Substitutions in a minibinder against a DUF1398 domain-containing protein

Target, a DUF1398 domain-containing protein: MDDHRQAVARACLSAAEGNTMTFPQIVGTLMREGFESYAVDFRRNAATYYLRDGDSIELPMHKVEAGLAEDFDAAAVQAAIQEAQQLLPGYTYAGFCEKVVSAGCAGYMVSFPGRRAVYFGRTAETHVEHFPR

Starting binder: SKADEKFDEFVDRLKPLFDSEKDAEYFYKQFKEIFNKFMALPDTEETRAAAKEAALSFLAPFFDEIDDYVEEFMKIVYGNN

Here is the predicted structure of the unmutated complex.
């Protein structure tokens, strides 16, 4: 992956963790630079960004302090997503991550061509969140 | 303000492109935050470039062809203030 696209991925992760860009802005920035998807792994504390050609970069994320629950609570995951989408006062990406991990979310994947995010638990149970359409 | 009214009218023209009122309201709320941010900043070469980039990045997930929408946004924020 060329230096420019690596810098874009690093900037998007930094902006997510620093709460300086919203989810649509992050997705749109990545899309315009030729990325097709990204995945977050809360057990590895890593975000992986994928180009359309299959090339990728894995970046370290801040560790989530919450313990990963055994059971997947889809309603709690959906509630955390709705809170993030409403841009409520006091919202942070770190707070969102704490909530979904506490609810049993082991990770999620965002697909730009699929226009959706898939949140999954240790049981492979999922919650699918479609982009607004 | 005039700019606020123009922005709301502009987004009202885009709302029918969404499958539901809920999705259109999500889009409006998010886009309004970006509009408010740049309306509160001084008009400089740097803030214009940042506003254009923010509009491009925000709109890209929602629509396939966005150049005219970005141009309209820029006119609303900077053209007739």
């Amino acid at each position: 992956m060329d230096d420019h696209r690596q810098a874009v991925a690093r900037a998007c992760l930094s902006a997510a963790e620093g709460n300086t860009m919203t989810f649509p802005q992050i997705v749109g920035t990545l899309m315009r630079e030729g990325f097709e998807s990204y995945a977050v792994d809360f057990r590895r504390n890593a975000a992986t960004y994928y180009l359309r050609d299959g090339d990728s970069i894995e970046l370290p994320m801040h560790k989530v302090e919450a313990g990963l629950a055994e059971d997947f609570d889809a309603a709690a995951v959906q509630a955390a997503i709705q809170e993030a989408q409403q841009l409520l006062p006091g919202y942070t990406y770190a707070g969102f991550c704490e909530k979904v991990v506490s609810a049993g979310c082991a990770g999620y994947m965002v697909s730009f061509p699929g226009r959706r995010a898939v949140y999954f638990g240790r049981t492979a149970e999922t919650h699918v969140e479609h982009f607004p359409r | 303000s005039k700019a606020d009214e123009k922005f709301d009218e502009f987004v009202d023209r885009l709302k029918p492109l969404f499958d539901s009122e809920k999705d259109a309201e999500y889009f409006y709320k998010q886009f309004k935050e970006i509009f408010n941010k740049f309306m509160a900043l001084p008009d400089t070469e740097e803030t214009r470039a940042a506003a254009k980039e923010a509009a491009l990045s925000f709109l890209a997930p929602f629509f396939d062809e966005i150049d005219d929408y970005v141009e309209e946004f820029m006119k609303i924020v900077y053209g007739n203030n």

Every structure and binding effect described here was predicted by computer, and none was measured in a lab.

1. The first design made Y26S in helix 2 of the starting binder, where the tyrosine rested against the target's P24, Q85 and P132. The substitution left predicted binding about unchanged. Serine gave up both prolines but stayed against Q85 and hydrogen-bonded to its backbone, which may have offset the missing ring. The starting binder remained the parent, meaning the best design so far.

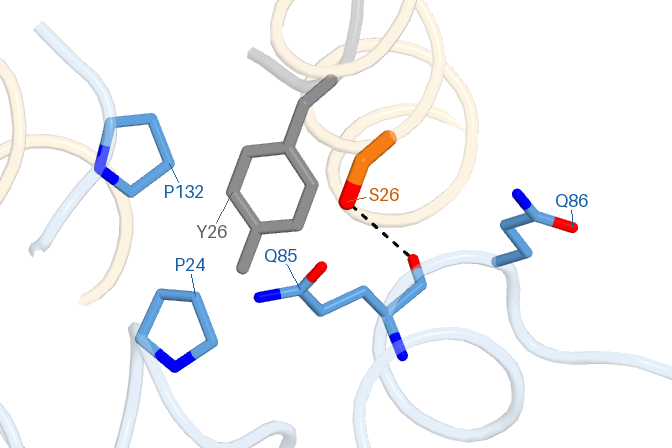
Y26S, with the old side chain in gray, the new one in orange, and target residues P24, Q85, Q86 and P132 in blue. Throughout, dashed lines are the polar contacts of just the one model drawn; the description keeps to bonds found in a majority of the models.

2. S57D replaced a helix 3 serine that touched the target's Q25 and hydrogen-bonded to its T29. Predicted binding was far down against the parent. Aspartate kept the T29 bond, traded Q25 for the target's G28 and formed a salt bridge with its R32, while the binder's L56 lost contact with that arginine. A larger, charged group may have fitted poorly this close to the target helix, salt bridge or not.

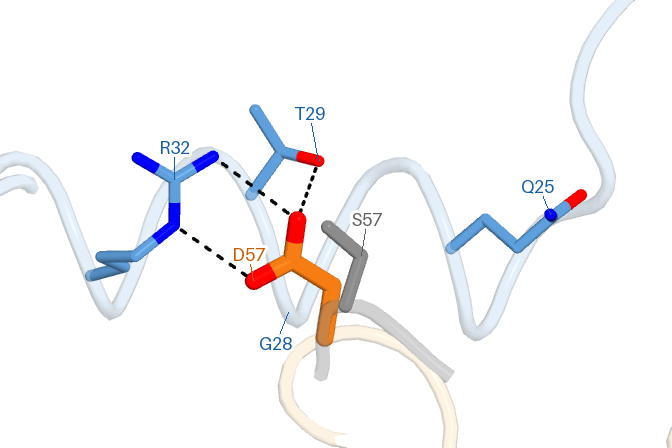
S57D beside target residues Q25, G28, T29 and R32.

3. E53Q removed the charge from a helix 3 glutamate that formed a salt bridge with the target's R32. The complex was expected to be about as stable as before, and the parent stayed. Glutamine still reached R32 through a hydrogen bond, suggesting that a neutral polar partner was enough here.

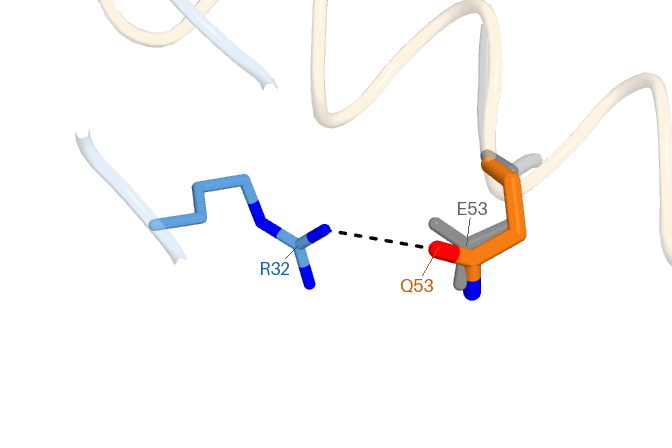
E53Q with the target's R32.

4. D19L + F58Y changed a loop aspartate that lay against the target's R133, bonded backbone to backbone, and a helix 3 phenylalanine that touched the target's P24. The pair greatly weakened predicted binding. No reliable bound arrangement emerged, so there were no new contacts to inspect. Leucine may have disturbed the loop, or tyrosine's hydroxyl may have lacked a partner.

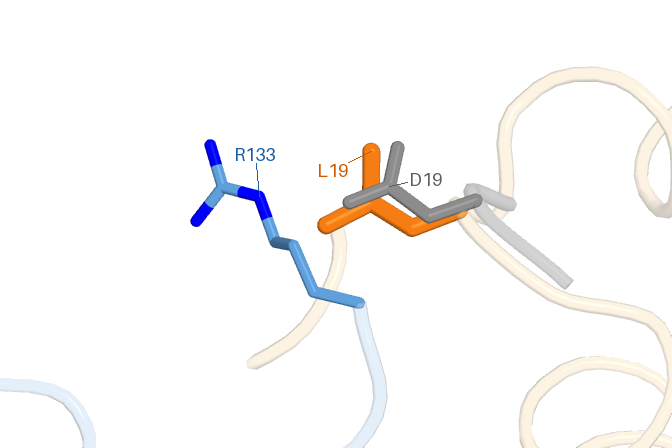
D19L overlaid on the parent's pose, near the target's R133.

5. D23F replaced a helix 2 aspartate that contacted the target's P132 and R133 and hydrogen-bonded to the R133 backbone. Computed binding fell far below the parent's, and the binder could not be placed with confidence. A phenylalanine side chain cannot make that bond, and its bulk probably suited this polar spot poorly.

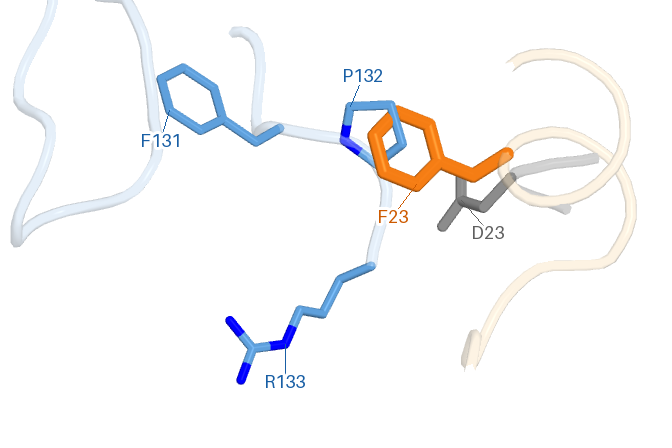
D23F on the parent's pose, with target residues F131, P132 and R133.

6. A60H + F62W enlarged two helix 3 residues, an alanine against the target's R32 and a phenylalanine against its P24 and P132. The pair was expected to weaken the complex severely. The binding geometry became uncertain. Crowding was a plausible cause at either position, but this design could not distinguish between them.

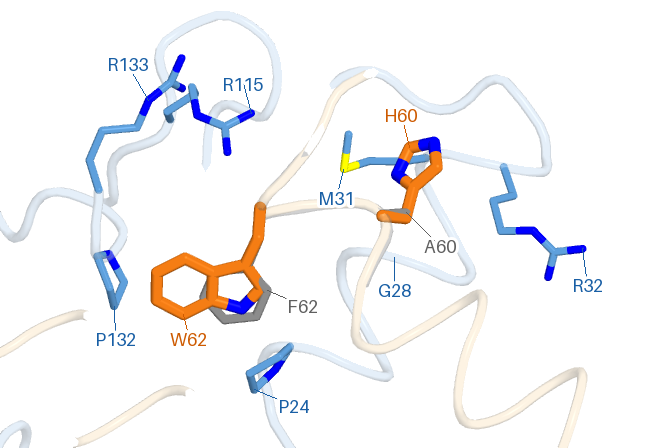
A60H + F62W on the parent's pose, with target residues including P24, R32 and P132.

7. P61A replaced a helix 3 proline that touched the target's P24, V27, G28 and M31 and made a backbone hydrogen bond to its R115. The substitution strengthened predicted binding, and this design became the parent. Alanine kept P24, V27 and the R115 bond, while the binder's Q30 gained contact with P24. Since position 61 now touched less of the target, the benefit may have come from relieving proline's constraint on the helix backbone.

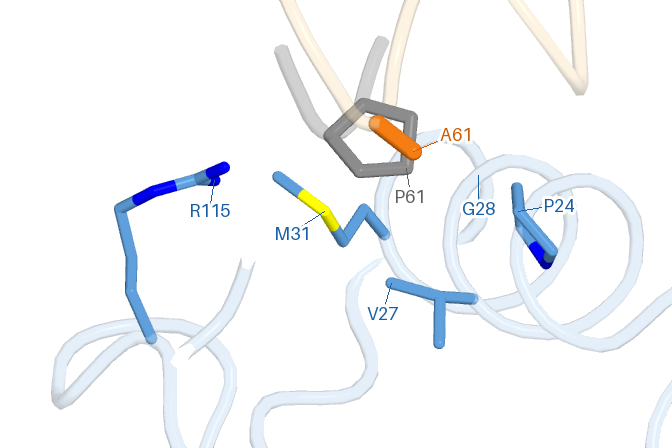
P61A among target residues P24, V27, G28, M31 and R115.

8. D23V + F62W altered the aspartate bonded to the backbone of the target's R133 and the phenylalanine lying on its P24 and P132. Modelled binding dropped steeply relative to the parent, with no dependable placement of the binder. Valine would forfeit the hydrogen bond, and tryptophan might crowd the prolines. F62W again had a companion substitution, so its own cost stayed unknown.

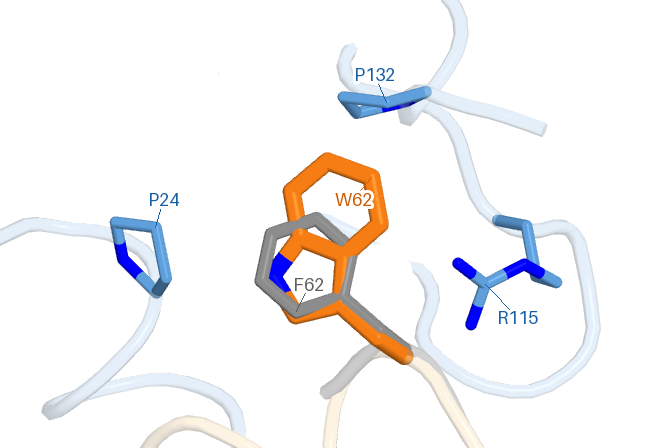
F62W on the parent's pose, with target residues P24, R115 and P132.

9. Q30L + L56E changed both interface helices. The binder's Q30 touched the target's P24 and L87 and hydrogen-bonded to its Q85 backbone, while L56 leaned on the target's R32. A much weaker complex was predicted, and its structure was left in doubt. Glutamate near arginine can look attractive, but it may have sacrificed useful nonpolar packing. The leucine at position 30 could equally have been responsible.

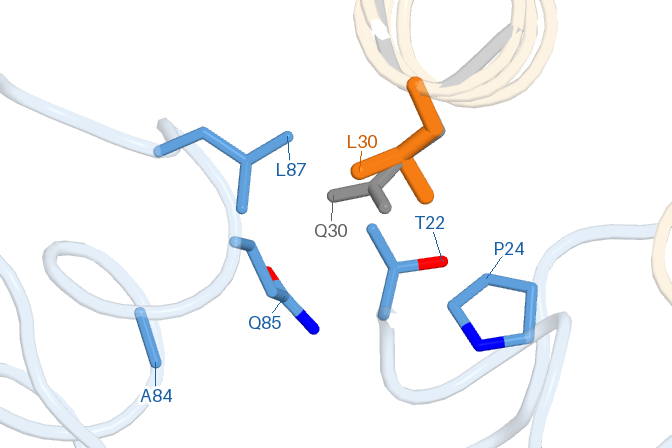
Q30L on the parent's pose, with target residues including P24, Q85 and L87.

10. Q30D changed that same glutamine alone, at its site by the target's P24, Q85 and L87. It sharply weakened predicted binding and gave no trustworthy model of the complex. Aspartate is shorter and charged, and shedding water to sit beside a proline and a leucine was probably costly.

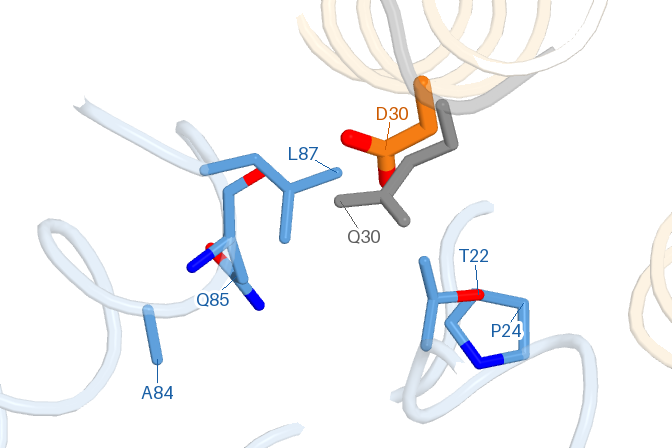
Q30D with target residues T22, P24, A84, Q85 and L87.

11. K29R swapped a helix 2 lysine that only grazed the target's L87 in the parent. Predicted binding was essentially flat, and the substitution was not kept. Arginine settled against the target's Q86. Both side chains are long, flexible and positive, which may have made them interchangeable at such a lightly engaged position.

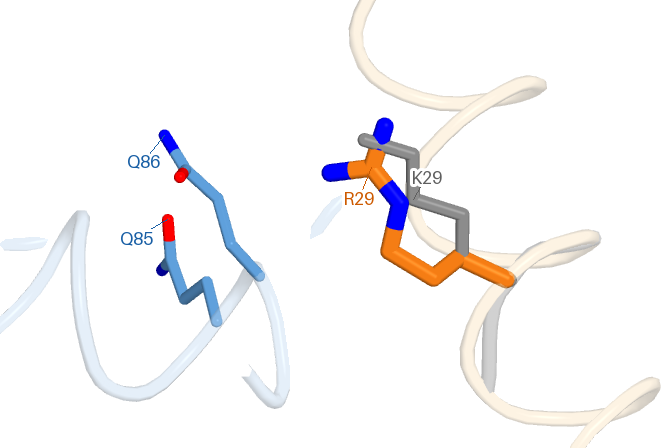
K29R near the target's Q85 and Q86.

12. Q30I put a branched, nonpolar residue in place of the glutamine that touched the target's P24 and L87 and bonded to its Q85 backbone. It was expected to leave the complex about as strong, so the parent stayed. Isoleucine lost the hydrogen bond but lay against the target's T22, P24 and L87. Packing could apparently stand in for that bond, so its loss alone was unlikely to explain Q30D.

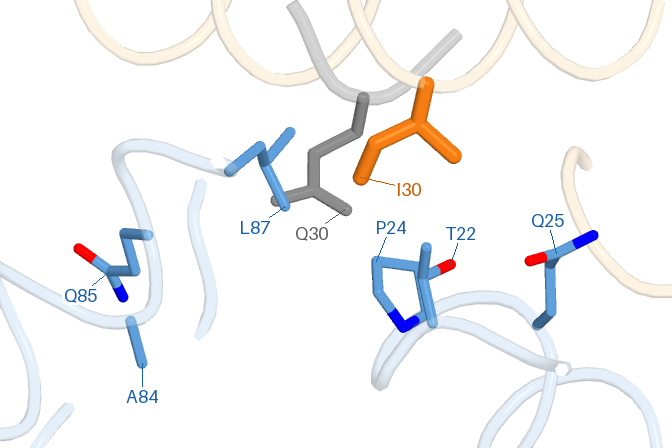
Q30I with target residues including T22, P24, Q85 and L87.

13. F18L + F58L removed two aromatic rings from the binder, one in the loop beside the target's R133 and one in helix 3 against the target's P24. Together they weakened computed binding by a wide margin, and no convincing bound position was found. Leucine is hydrophobic too, so the shape or reach of at least one ring probably mattered, whether for the interface or for the binder's own fold.

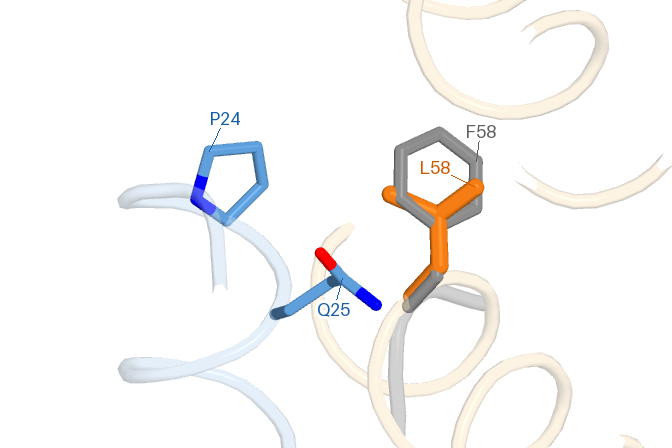
F58L beside the target's P24 and Q25.

14. S57Q lengthened the serine that sat against the target's Q25 and hydrogen-bonded to its T29. Predicted binding ended far below the parent's, with the binder's placement unresolved. A neutral replacement had now fared poorly as well as a charged one, pointing to limited room as the likelier problem.

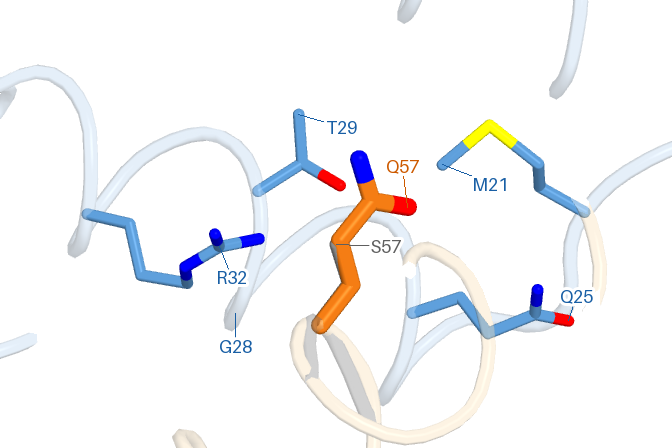
S57Q on the parent's pose, with target residues including Q25, G28 and T29.

15. A60V added two methyl groups to the helix 3 alanine that touched the target's R32. It was expected to strengthen the complex and was carried forward alongside P61A. Valine kept R32 and also reached the target's G28. Glycine has no side chain and leaves a hollow on a helix surface, which valine plausibly filled. In helix 2, the binder's K29 gained a hydrogen bond to the target's Q86, Q30 gained one to the target's A84 backbone, and E33 met the target's T22.

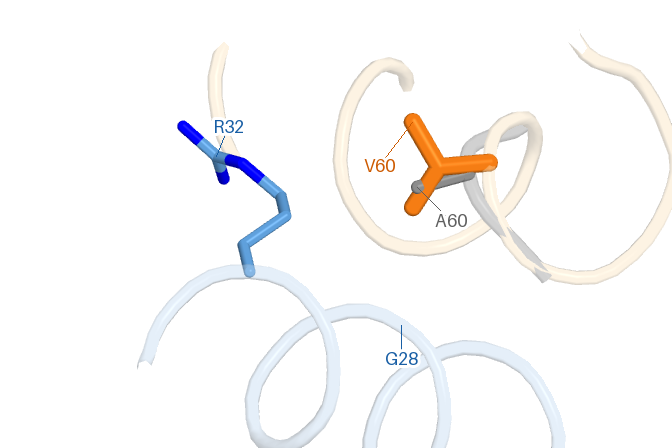
A60V with the target's G28 and R32.

16. Y26S returned on the current parent, again removing the ring that covered the target's P24, Q85 and P132. This time it greatly weakened predicted binding, leaving no reliable bound structure. The tyrosine's contacts did not explain the difference from design 1. With P61A and A60V present, the binder may have depended more on this ring, a reminder that tolerance in one background need not transfer to another.

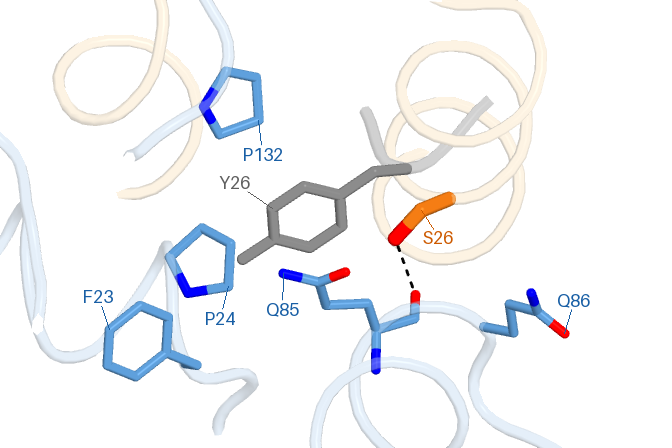
Y26S with target residues F23, P24, Q85, Q86 and P132.

17. F18W enlarged the loop phenylalanine, which in this parent touched the target's P132 and R133. Modelled binding was down heavily against the parent. Tryptophan touched the same residues, so the local contacts offered no explanation. However, the helix 2 contacts gained in design 15 all disappeared, suggesting that the bigger ring shifted how the binder sat.

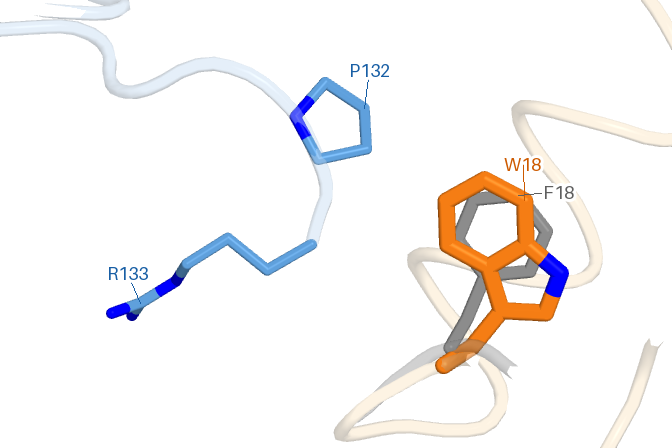
F18W beside the target's P132 and R133.

18. E33V + A61F replaced a helix 2 glutamate lying on the target's T22 and L87, and the helix 3 alanine that touched the target's P24 and bonded through its backbone to the target's R115. The pair was expected to strengthen the complex, and both entered the parent. V33 kept the glutamate's partners. F61 preserved the backbone bond and reached across the target's F23, P24, V27, F131 and P132, although the binder's K37 lost a hydrogen bond to the target's T20 backbone. Covering that hydrophobic patch could explain the gain, as could a nonpolar neighbor for L87, but neither substitution was tested alone.

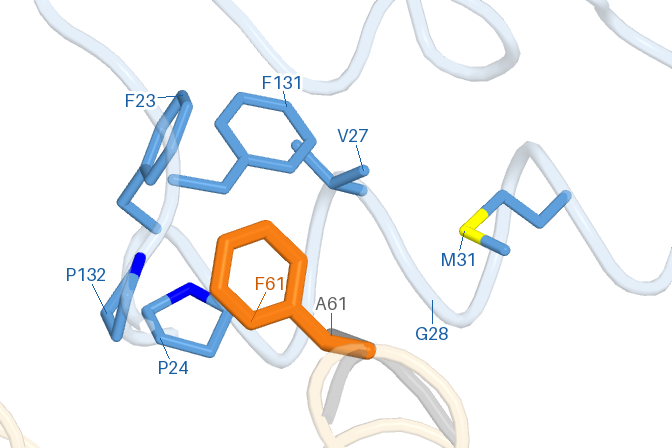
A61F among target residues including F23, P24, V27, F131 and P132.

19. L56S + F58R made two helix 3 residues polar, the leucine against the target's R32 and the phenylalanine against its P24 and Q25. The pair weakened predicted binding drastically, and the complex could not be modelled with confidence. Serine may have been too short to reach R32, or arginine may have forced a charge into a tightly packed spot.

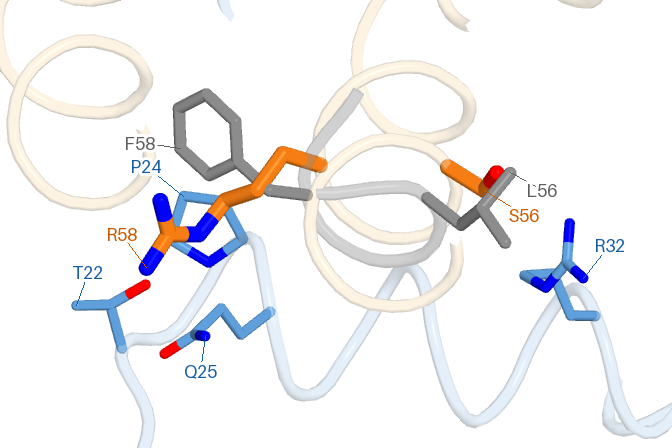
L56S + F58R on the parent's pose, with target residues T22, P24, Q25 and R32.

Design 18 was the best overall. It differed from the starting binder by E33V + A60V + P61F and was predicted to bind far better.

Final binder: SKADEKFDEFVDRLKPLFDSEKDAEYFYKQFKVIFNKFMALPDTEETRAAAKEAALSFLVFFFDEIDDYVEEFMKIVYGNN

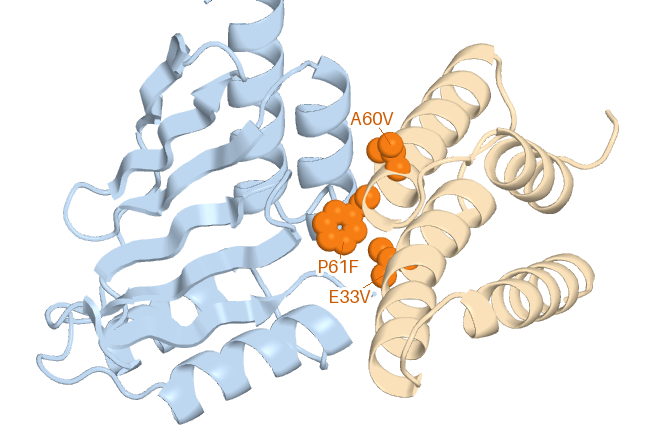
The final complex, with the target in pale blue, the binder in pale orange and side chains that differ from the start as orange spheres.

For this target, the predictions favored a binder that surrounded the target's P24 and P132 with aromatic rings, supplied by Y26, F58, F61 and F62. At binder position 61, alanine did better than proline, and phenylalanine did better again when paired with valine at 33. Along the target helix bearing G28, T29 and R32, they favored compact binder side chains, with a hydrogen-bonding serine at 57 and valine at 60.

Around that core, the preferred designs kept the binder's D19 and D23 bonded to the backbone of the target's R133, with phenylalanine at 18 and leucine at 56. There was some freedom elsewhere in the binder, which accepted glutamine or isoleucine at 30, lysine or arginine at 29, and glutamate or glutamine at 53.

The predictions argued against larger residues at 57, aspartate at 30, phenylalanine at 23, tryptophan at 18 and, in the improved background, serine at 26. Substitutions at 19, 56, 58 and 62 appeared only in pairs, all predicted to bind far worse, so those positions called for caution even though their individual contributions remained unresolved.